# Designing a minibinder for a Roadblock/LAMTOR2 domain protein

The target is a Roadblock/LAMTOR2 domain-containing protein from Chloroflexota.

Target sequence: MVDLKQMLSRFLAIPGVRQAILVGRDGLMIEGMTRDGKEDMDAVGAVTTTSFSTAEALGQEIGRGSAVGLLLEYENGLVSVDPLGDFALMVTLSDNASNIGRVRHLVKASRNEILEALDIA

Starting binder sequence: SRAQRDFYRRYLLFIINNHGADELLRQAHRVVELVKKFGMAEVKADLAVALEVLKEIVEANPELKEKHLKEVEEIMEDLQ

Predicted complex (target, then binder):
Amino acid sequence: MVDLKQMLSRFLAIPGVRQAILVGRDGLMIEGMTRDGKEDMDAVGAVTTTSFSTAEALGQEIGRGSAVGLLLEYENGLVSVDPLGDFALMVTLSDNASNIGRVRHLVKASRNEILEALDIA
Amino acid sequence: SRAQRDFYRRYLLFIINNHGADELLRQAHRVVELVKKFGMAEVKADLAVALEVLKEIVEANPELKEKHLKEVEEIMEDLQ
């Protein structure tokens, strides 16, 4: 069995990353890990999914094509959303934007492994 | 679509096998609550398809059917 928890732990090893969530477009969390356990991973995953759908709609409306990612910067955090195939998203919650380059690099490096794991499930 | 349903079947089974049907149903209830709170039309549509697939999975497994079918049906009704 492919261990999605091990794959997500790589994200949490990046300083500042608090949550890593693999979520379906239906809002159901496939796998999730959190450093503190205080944040509501269900809400982060599910509500972020609808945010990505809205971002997709924007790209289509302005003629810029499909969304390839979404970054939401908040006063006290950053949410990164990256599509994984047509039906799933990788979502991370970080303390701030300083680690975004490392987060985005890890998504790129891990994409094929994650997609393979989802095909097995 | 068929591709969508096939993908949902695979990862719903992944969740059941790795986290348990009780956890999946907890998440489904939570997502329904969030849909009601925030509207989330595209999530609502996708979740409706996923719940149809979940019902098929549950109906095909006597233990899951006995334990969970009524709850799956209640979630589907609540989502409407």

All structures and outcomes here come from comparing computer predictions, and none is measured.

## 1. Binder position 31

Val31 rests against the target's Gly27. What happens with asparagine in its place?

The change is predicted to be severely damaging. Asn31 keeps that contact and hydrogen-bonds to the backbone of target Asp26 and Gly27, but these bonds probably cannot repay the cost of burying a polar group.

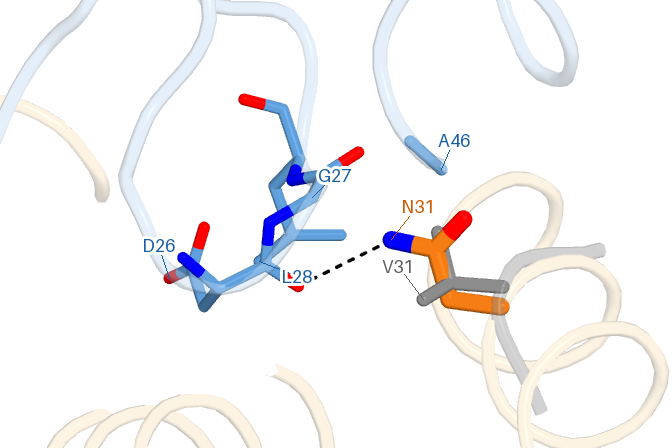
Asparagine (orange) in place of binder Val31 (gray), with target Asp26, Gly27 and Leu28 in blue. In every panel, a dashed line is a polar contact in that particular model; the text counts only contacts that most of the models share.

## 2. Binder position 31

How does lysine in place of Val31 fare against the target's Gly27?

Computed binding goes down sharply. Lys31 hydrogen-bonds to target Thr49 and the Ala46 backbone, while contacts elsewhere disappear. A long, charged side chain seems to fit badly where a compact, nonpolar one sat.

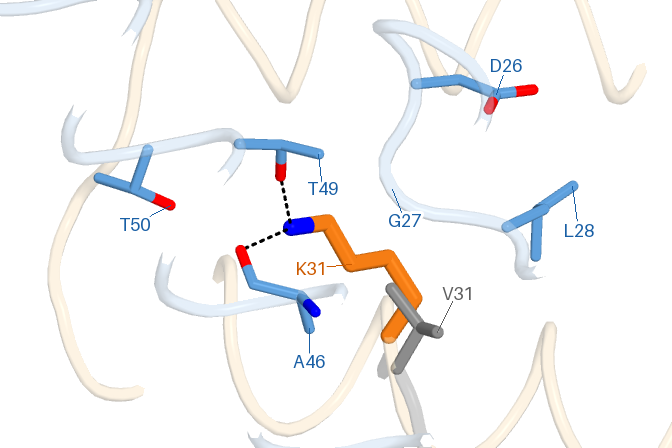
Lysine in place of binder Val31, near target Gly27, Ala46 and Thr49.

## 3. Binder position 14

Phe14 touches the target's Leu4, Ile30 and Ala121. What does tyrosine in its place do?

This variant is a better predicted binder and becomes the running best. The ring leaves target Ala121 but stays on Leu4 and Ile30, and gains a hydrogen bond to Glu31. The hydroxyl likely helps by reaching a polar partner beside a nonpolar patch.

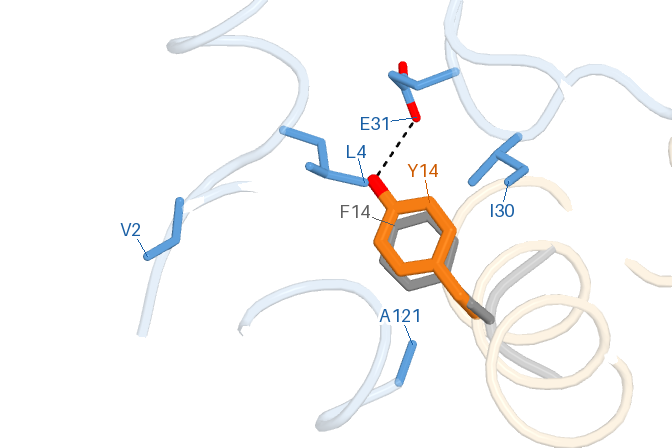
Tyrosine in place of binder Phe14, with target Leu4, Ile30, Glu31 and Ala121.

## 4. Binder position 30

Arg30 forms a salt bridge with the target's Asp40 and lies against Asp42. Does histidine in its place matter?

The change is predicted to be tolerated, leaving the running best as it is. His30 hydrogen-bonds to target Asp42 and touches Ala43. Either these contacts compensate, or the salt bridge contributes little.

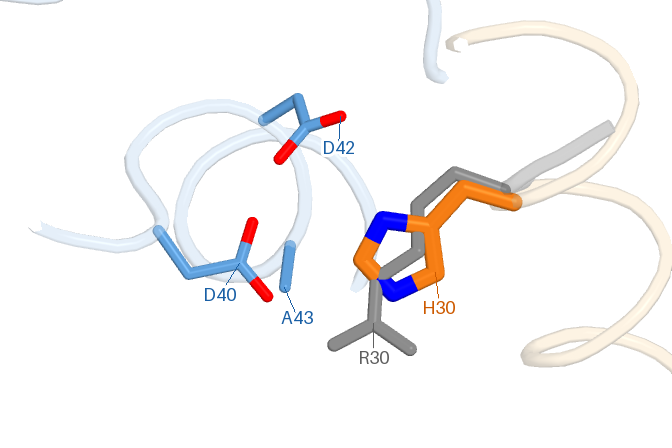
Histidine in place of binder Arg30, beside target Asp40, Asp42 and Ala43.

## 5. Binder position 43

Val43 sits among the target's Asp26, Thr49 and Thr50. What follows from tyrosine in its place?

The result is a large predicted loss. Tyr43 hydrogen-bonds to target Thr49 and the backbone of Asp26 and Gly27, yet the binder's Met40, Asp46 and Leu47 each lose contact with a partner. The bulky ring probably pushes the surfaces apart.

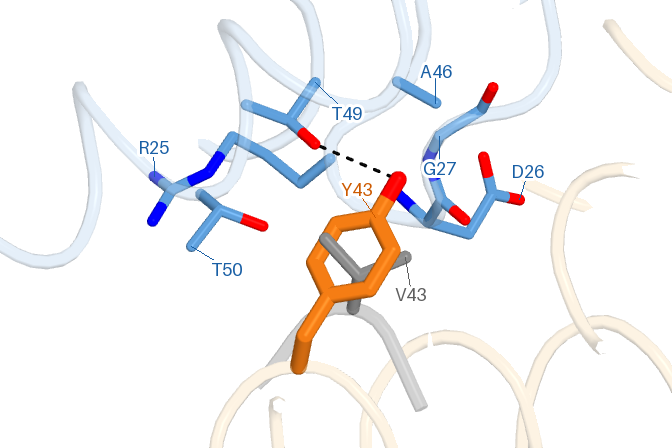
Tyrosine in place of binder Val43, with target Asp26, Gly27, Thr49 and Thr50.

## 6. Binder position 4

Gln4, early in the first helix, touches the target's Phe87. How does tyrosine in its place compare?

Computed binding stays about level. Tyr4 also meets target Phe87, so pairing aromatic rings here appears to offer no net benefit.

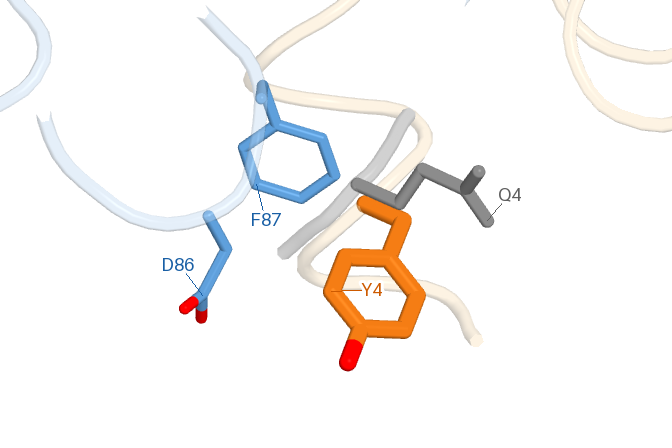
Tyrosine in place of binder Gln4, near target Asp86 and Phe87.

## 7. Binder position 27

Gln27 lies against the target's Met29 and hydrogen-bonds to its backbone. What is the effect of arginine in its place?

The change is predicted to be advantageous and joins Tyr14 in the running best. Arg27 keeps those contacts and also bonds to the backbone of target Ile30, which binder His19 releases. Arginine's reach and multiple hydrogen-bond donors plausibly suit this stretch of backbone.

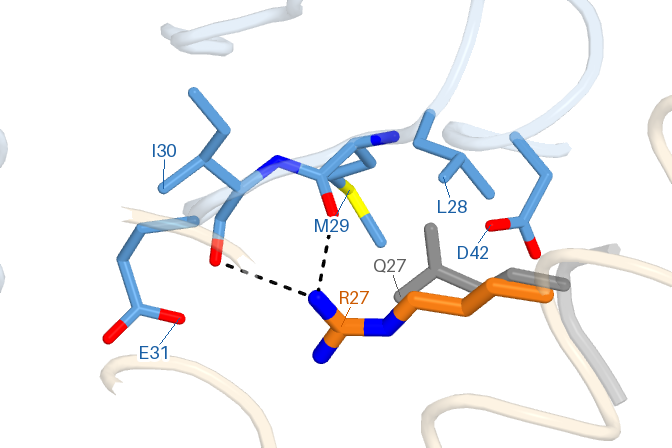
Arginine in place of binder Gln27, alongside target Met29, Ile30 and Glu31.

## 8. Binder position 42

Glu42 touches Ser53 on a target helix. What happens with the shorter aspartate in its place?

Predicted binding hardly moves. Asp42 hydrogen-bonds to target Thr50 and Ser53, but those bonds may merely replace ones made with water.

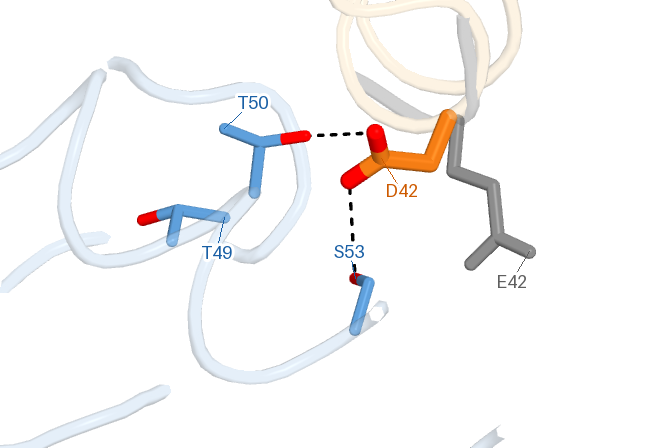
Aspartate in place of binder Glu42, with target Thr49, Thr50 and Ser53.

## 9. Binder position 8

Tyr8 leans on the target's Asp26. Does phenylalanine in its place make a difference?

The variant is about an equal predicted binder. Phe8 maintains the contact, suggesting that the hydroxyl is dispensable here.

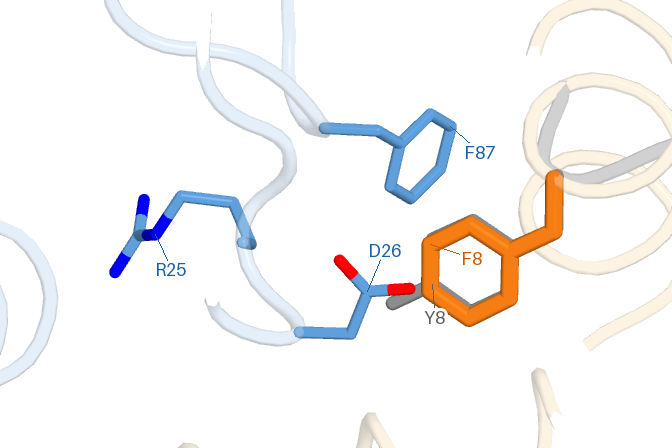
Phenylalanine in place of binder Tyr8, near target Arg25, Asp26 and Phe87.

## 10. Binder position 34

Leu34 meets Ala43 on a target helix. How does isoleucine in its place fare?

Computed binding goes down. Ile34 touches target Ala43 and Ala46, but binder Phe38 parts from target Val47, and binder Asp46 from target Arg25. Branching closer to the backbone may disturb how the helices fit together.

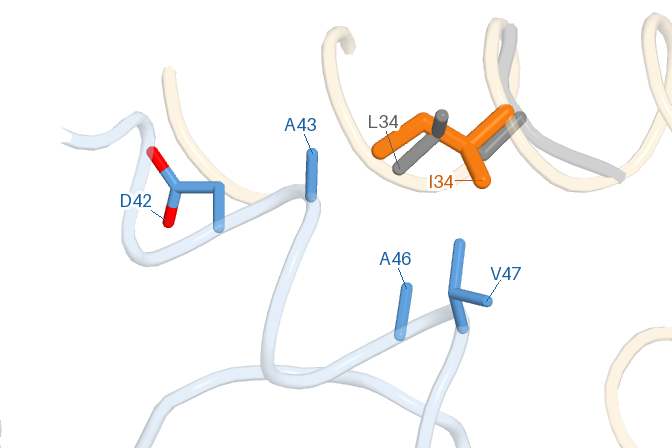
Isoleucine in place of binder Leu34, beside target Ala43, Ala46 and Val47.

## 11. Binder position 24

Leu24 only grazes the target's Leu28. What does valine in its place do?

The change is predicted to be tolerated. Val24 has no consistent contact with the target, and leucine probably contributes too little there to be missed.

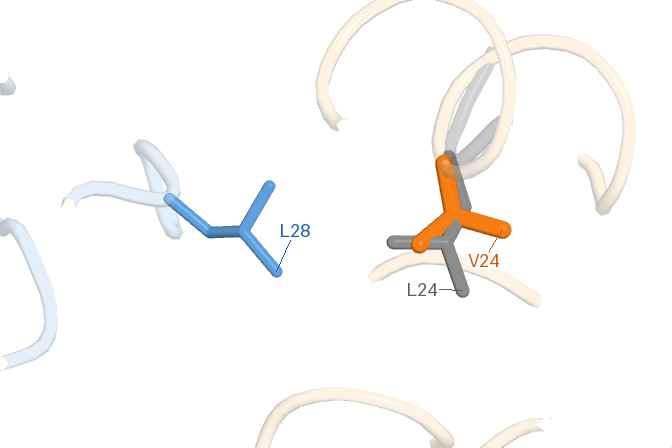
Valine in place of binder Leu24, with target Leu28.

## 12. Binder position 4

What comes of lysine in place of Gln4, which touches the target's Phe87?

There is no clear predicted gain or loss. Lys4 makes the same contact as glutamine and tyrosine, so this position seems undemanding.

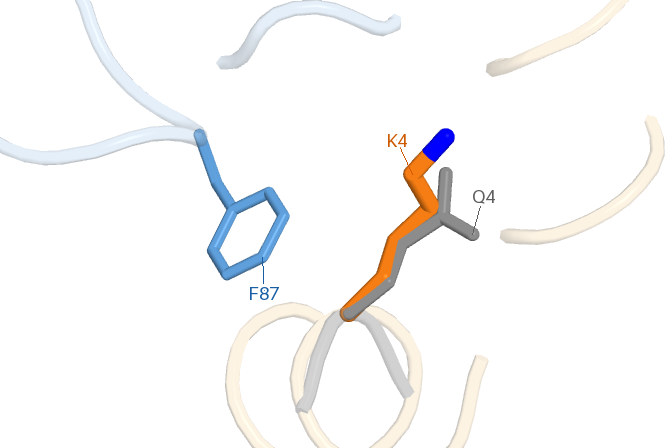
Lysine in place of binder Gln4, next to target Phe87.

## 13. Binder position 24

How does phenylalanine in place of Leu24 fare, given leucine's faint contact with the target's Leu28?

This variant is a far poorer predicted binder. Phe24 settles against target Leu28, but the binder's first helix loses contacts with target Leu115 and Leu118. Since valine is tolerated, the likely problem is bulk that displaces that helix.

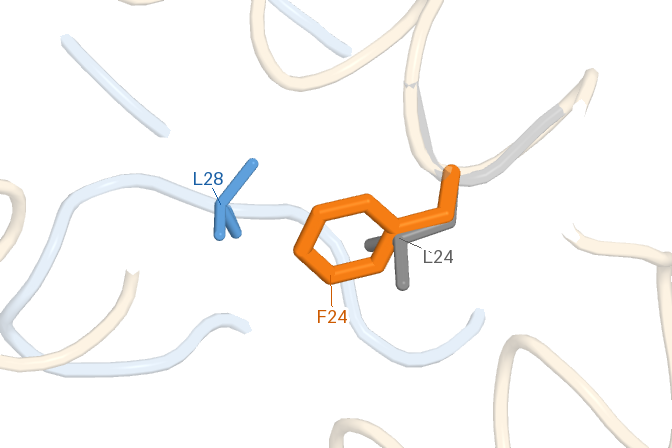
Phenylalanine in place of binder Leu24, with target Leu28.

## 14. Binder position 7

Phe7 spans the target's Phe87, Ala88, Leu115 and Leu118. What happens with isoleucine in its place?

Computed binding is roughly unchanged. Of those partners, Ile7 retains only Phe87, while binder Arg10 gains a bond to the backbone of target Asp119. The contacts do not clearly explain why the lost packing costs so little.

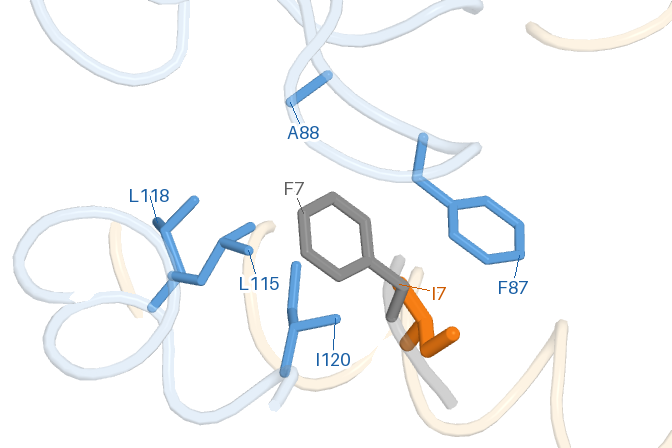
Isoleucine in place of binder Phe7, among target Phe87, Ala88, Leu115 and Leu118.

## 15. Binder position 30

Arg30 pairs its charge with the target's Asp40 and touches Asp42. What does alanine in its place do?

The change is predicted to be tolerated. Ala30 still touches target Asp42, and nothing replaces the salt bridge. Together with the histidine variant, this suggests that the bridge adds little, perhaps because water screens it.

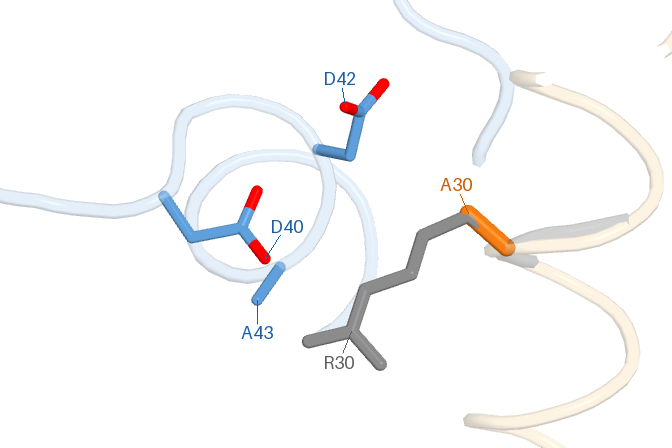
Alanine in place of binder Arg30, near target Asp40, Asp42 and Ala43.

## 16. Binder position 10

Arg10 makes a salt bridge with the target's Asp119 and hydrogen-bonds to the Leu115 backbone. How does tryptophan in its place compare?

The outcome is a predicted loss. Trp10 lies against target Ala117, Leu118 and Asp119 without either polar link, and binder Phe7 and Tyr11 give up some nonpolar contacts. This helix end probably suits a positive, flexible donor better than a large ring.

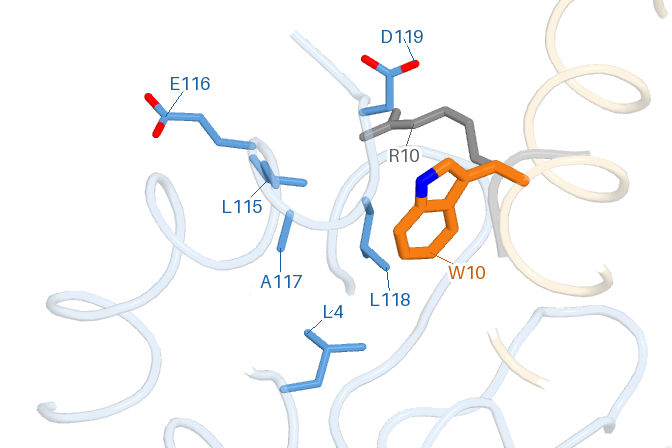
Tryptophan in place of binder Arg10, with target Leu115, Ala117, Leu118 and Asp119.

## 17. Binder position 7

What follows from valine in place of Phe7, whose ring reaches the target's Phe87, Ala88, Leu115 and Leu118?

Predicted binding holds about steady. Val7 touches only target Phe87, and binder Tyr11 gains contact with that residue while losing its hydrogen bond to target Asp26. As with isoleucine, a smaller nonpolar side chain appears sufficient.

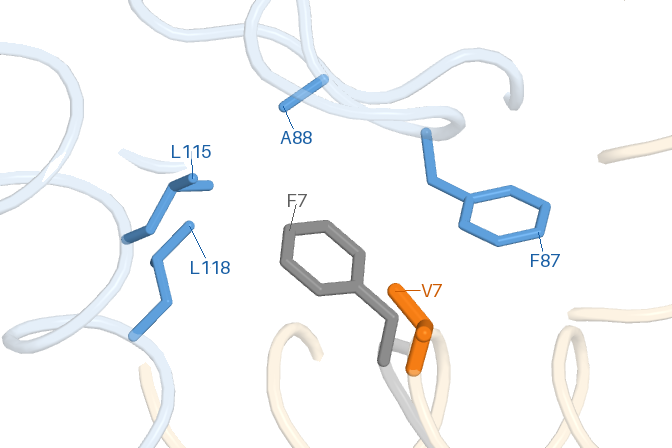
Valine in place of binder Phe7, among target Phe87, Ala88, Leu115 and Leu118.

## The overall best design

The best design carries just two changes, tyrosine in place of Phe14 and arginine in place of Gln27. It is a far better predicted binder than the start, and its interface is modelled with confidence.

Final sequence: SRAQRDFYRRYLLYIINNHGADELLRRAHRVVELVKKFGMAEVKADLAVALEVLKEIVEANPELKEKHLKEVEEIMEDLQ

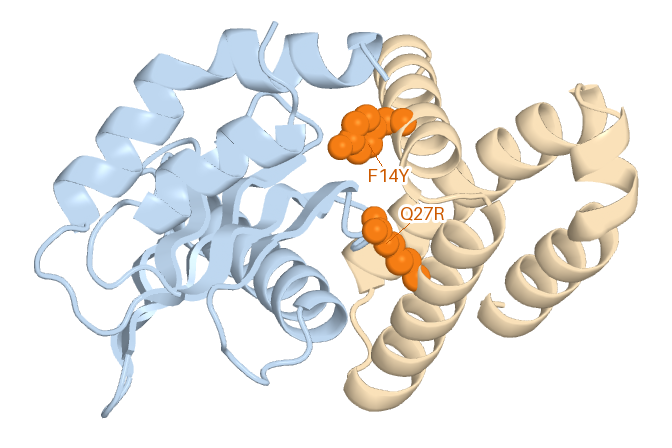
The final complex, with the target pale blue, the binder pale orange, and binder Tyr14 and Arg27 as orange spheres.

## What this target wants from a binder

The predictions favor a close fit around the target's Gly24 to Glu31 stretch and the helix bearing Ala43 to Thr50. Compact, nonpolar valines suit binder positions 31 and 43, and leucine is preferred to isoleucine at 34. Binder Tyr11 and Leu47 also contact the Gly24 to Glu31 stretch, though no variant tests them.

Polar links are favored at particular binder sites: tyrosine at 14 to reach target Glu31, arginine at 27 for the backbone of target Met29 and Ile30, and arginine at 10 for target Asp119 and the Leu115 backbone. Binder positions 4, 7, 8, 30 and 42 accept the alternatives tried.

The predictions argue against polar or charged side chains at binder position 31, and against aromatic bulk at 10, 24 and 43. Extra hydrogen bonds alone are a poor guide, since several of the largest predicted losses add them while packing elsewhere gives way.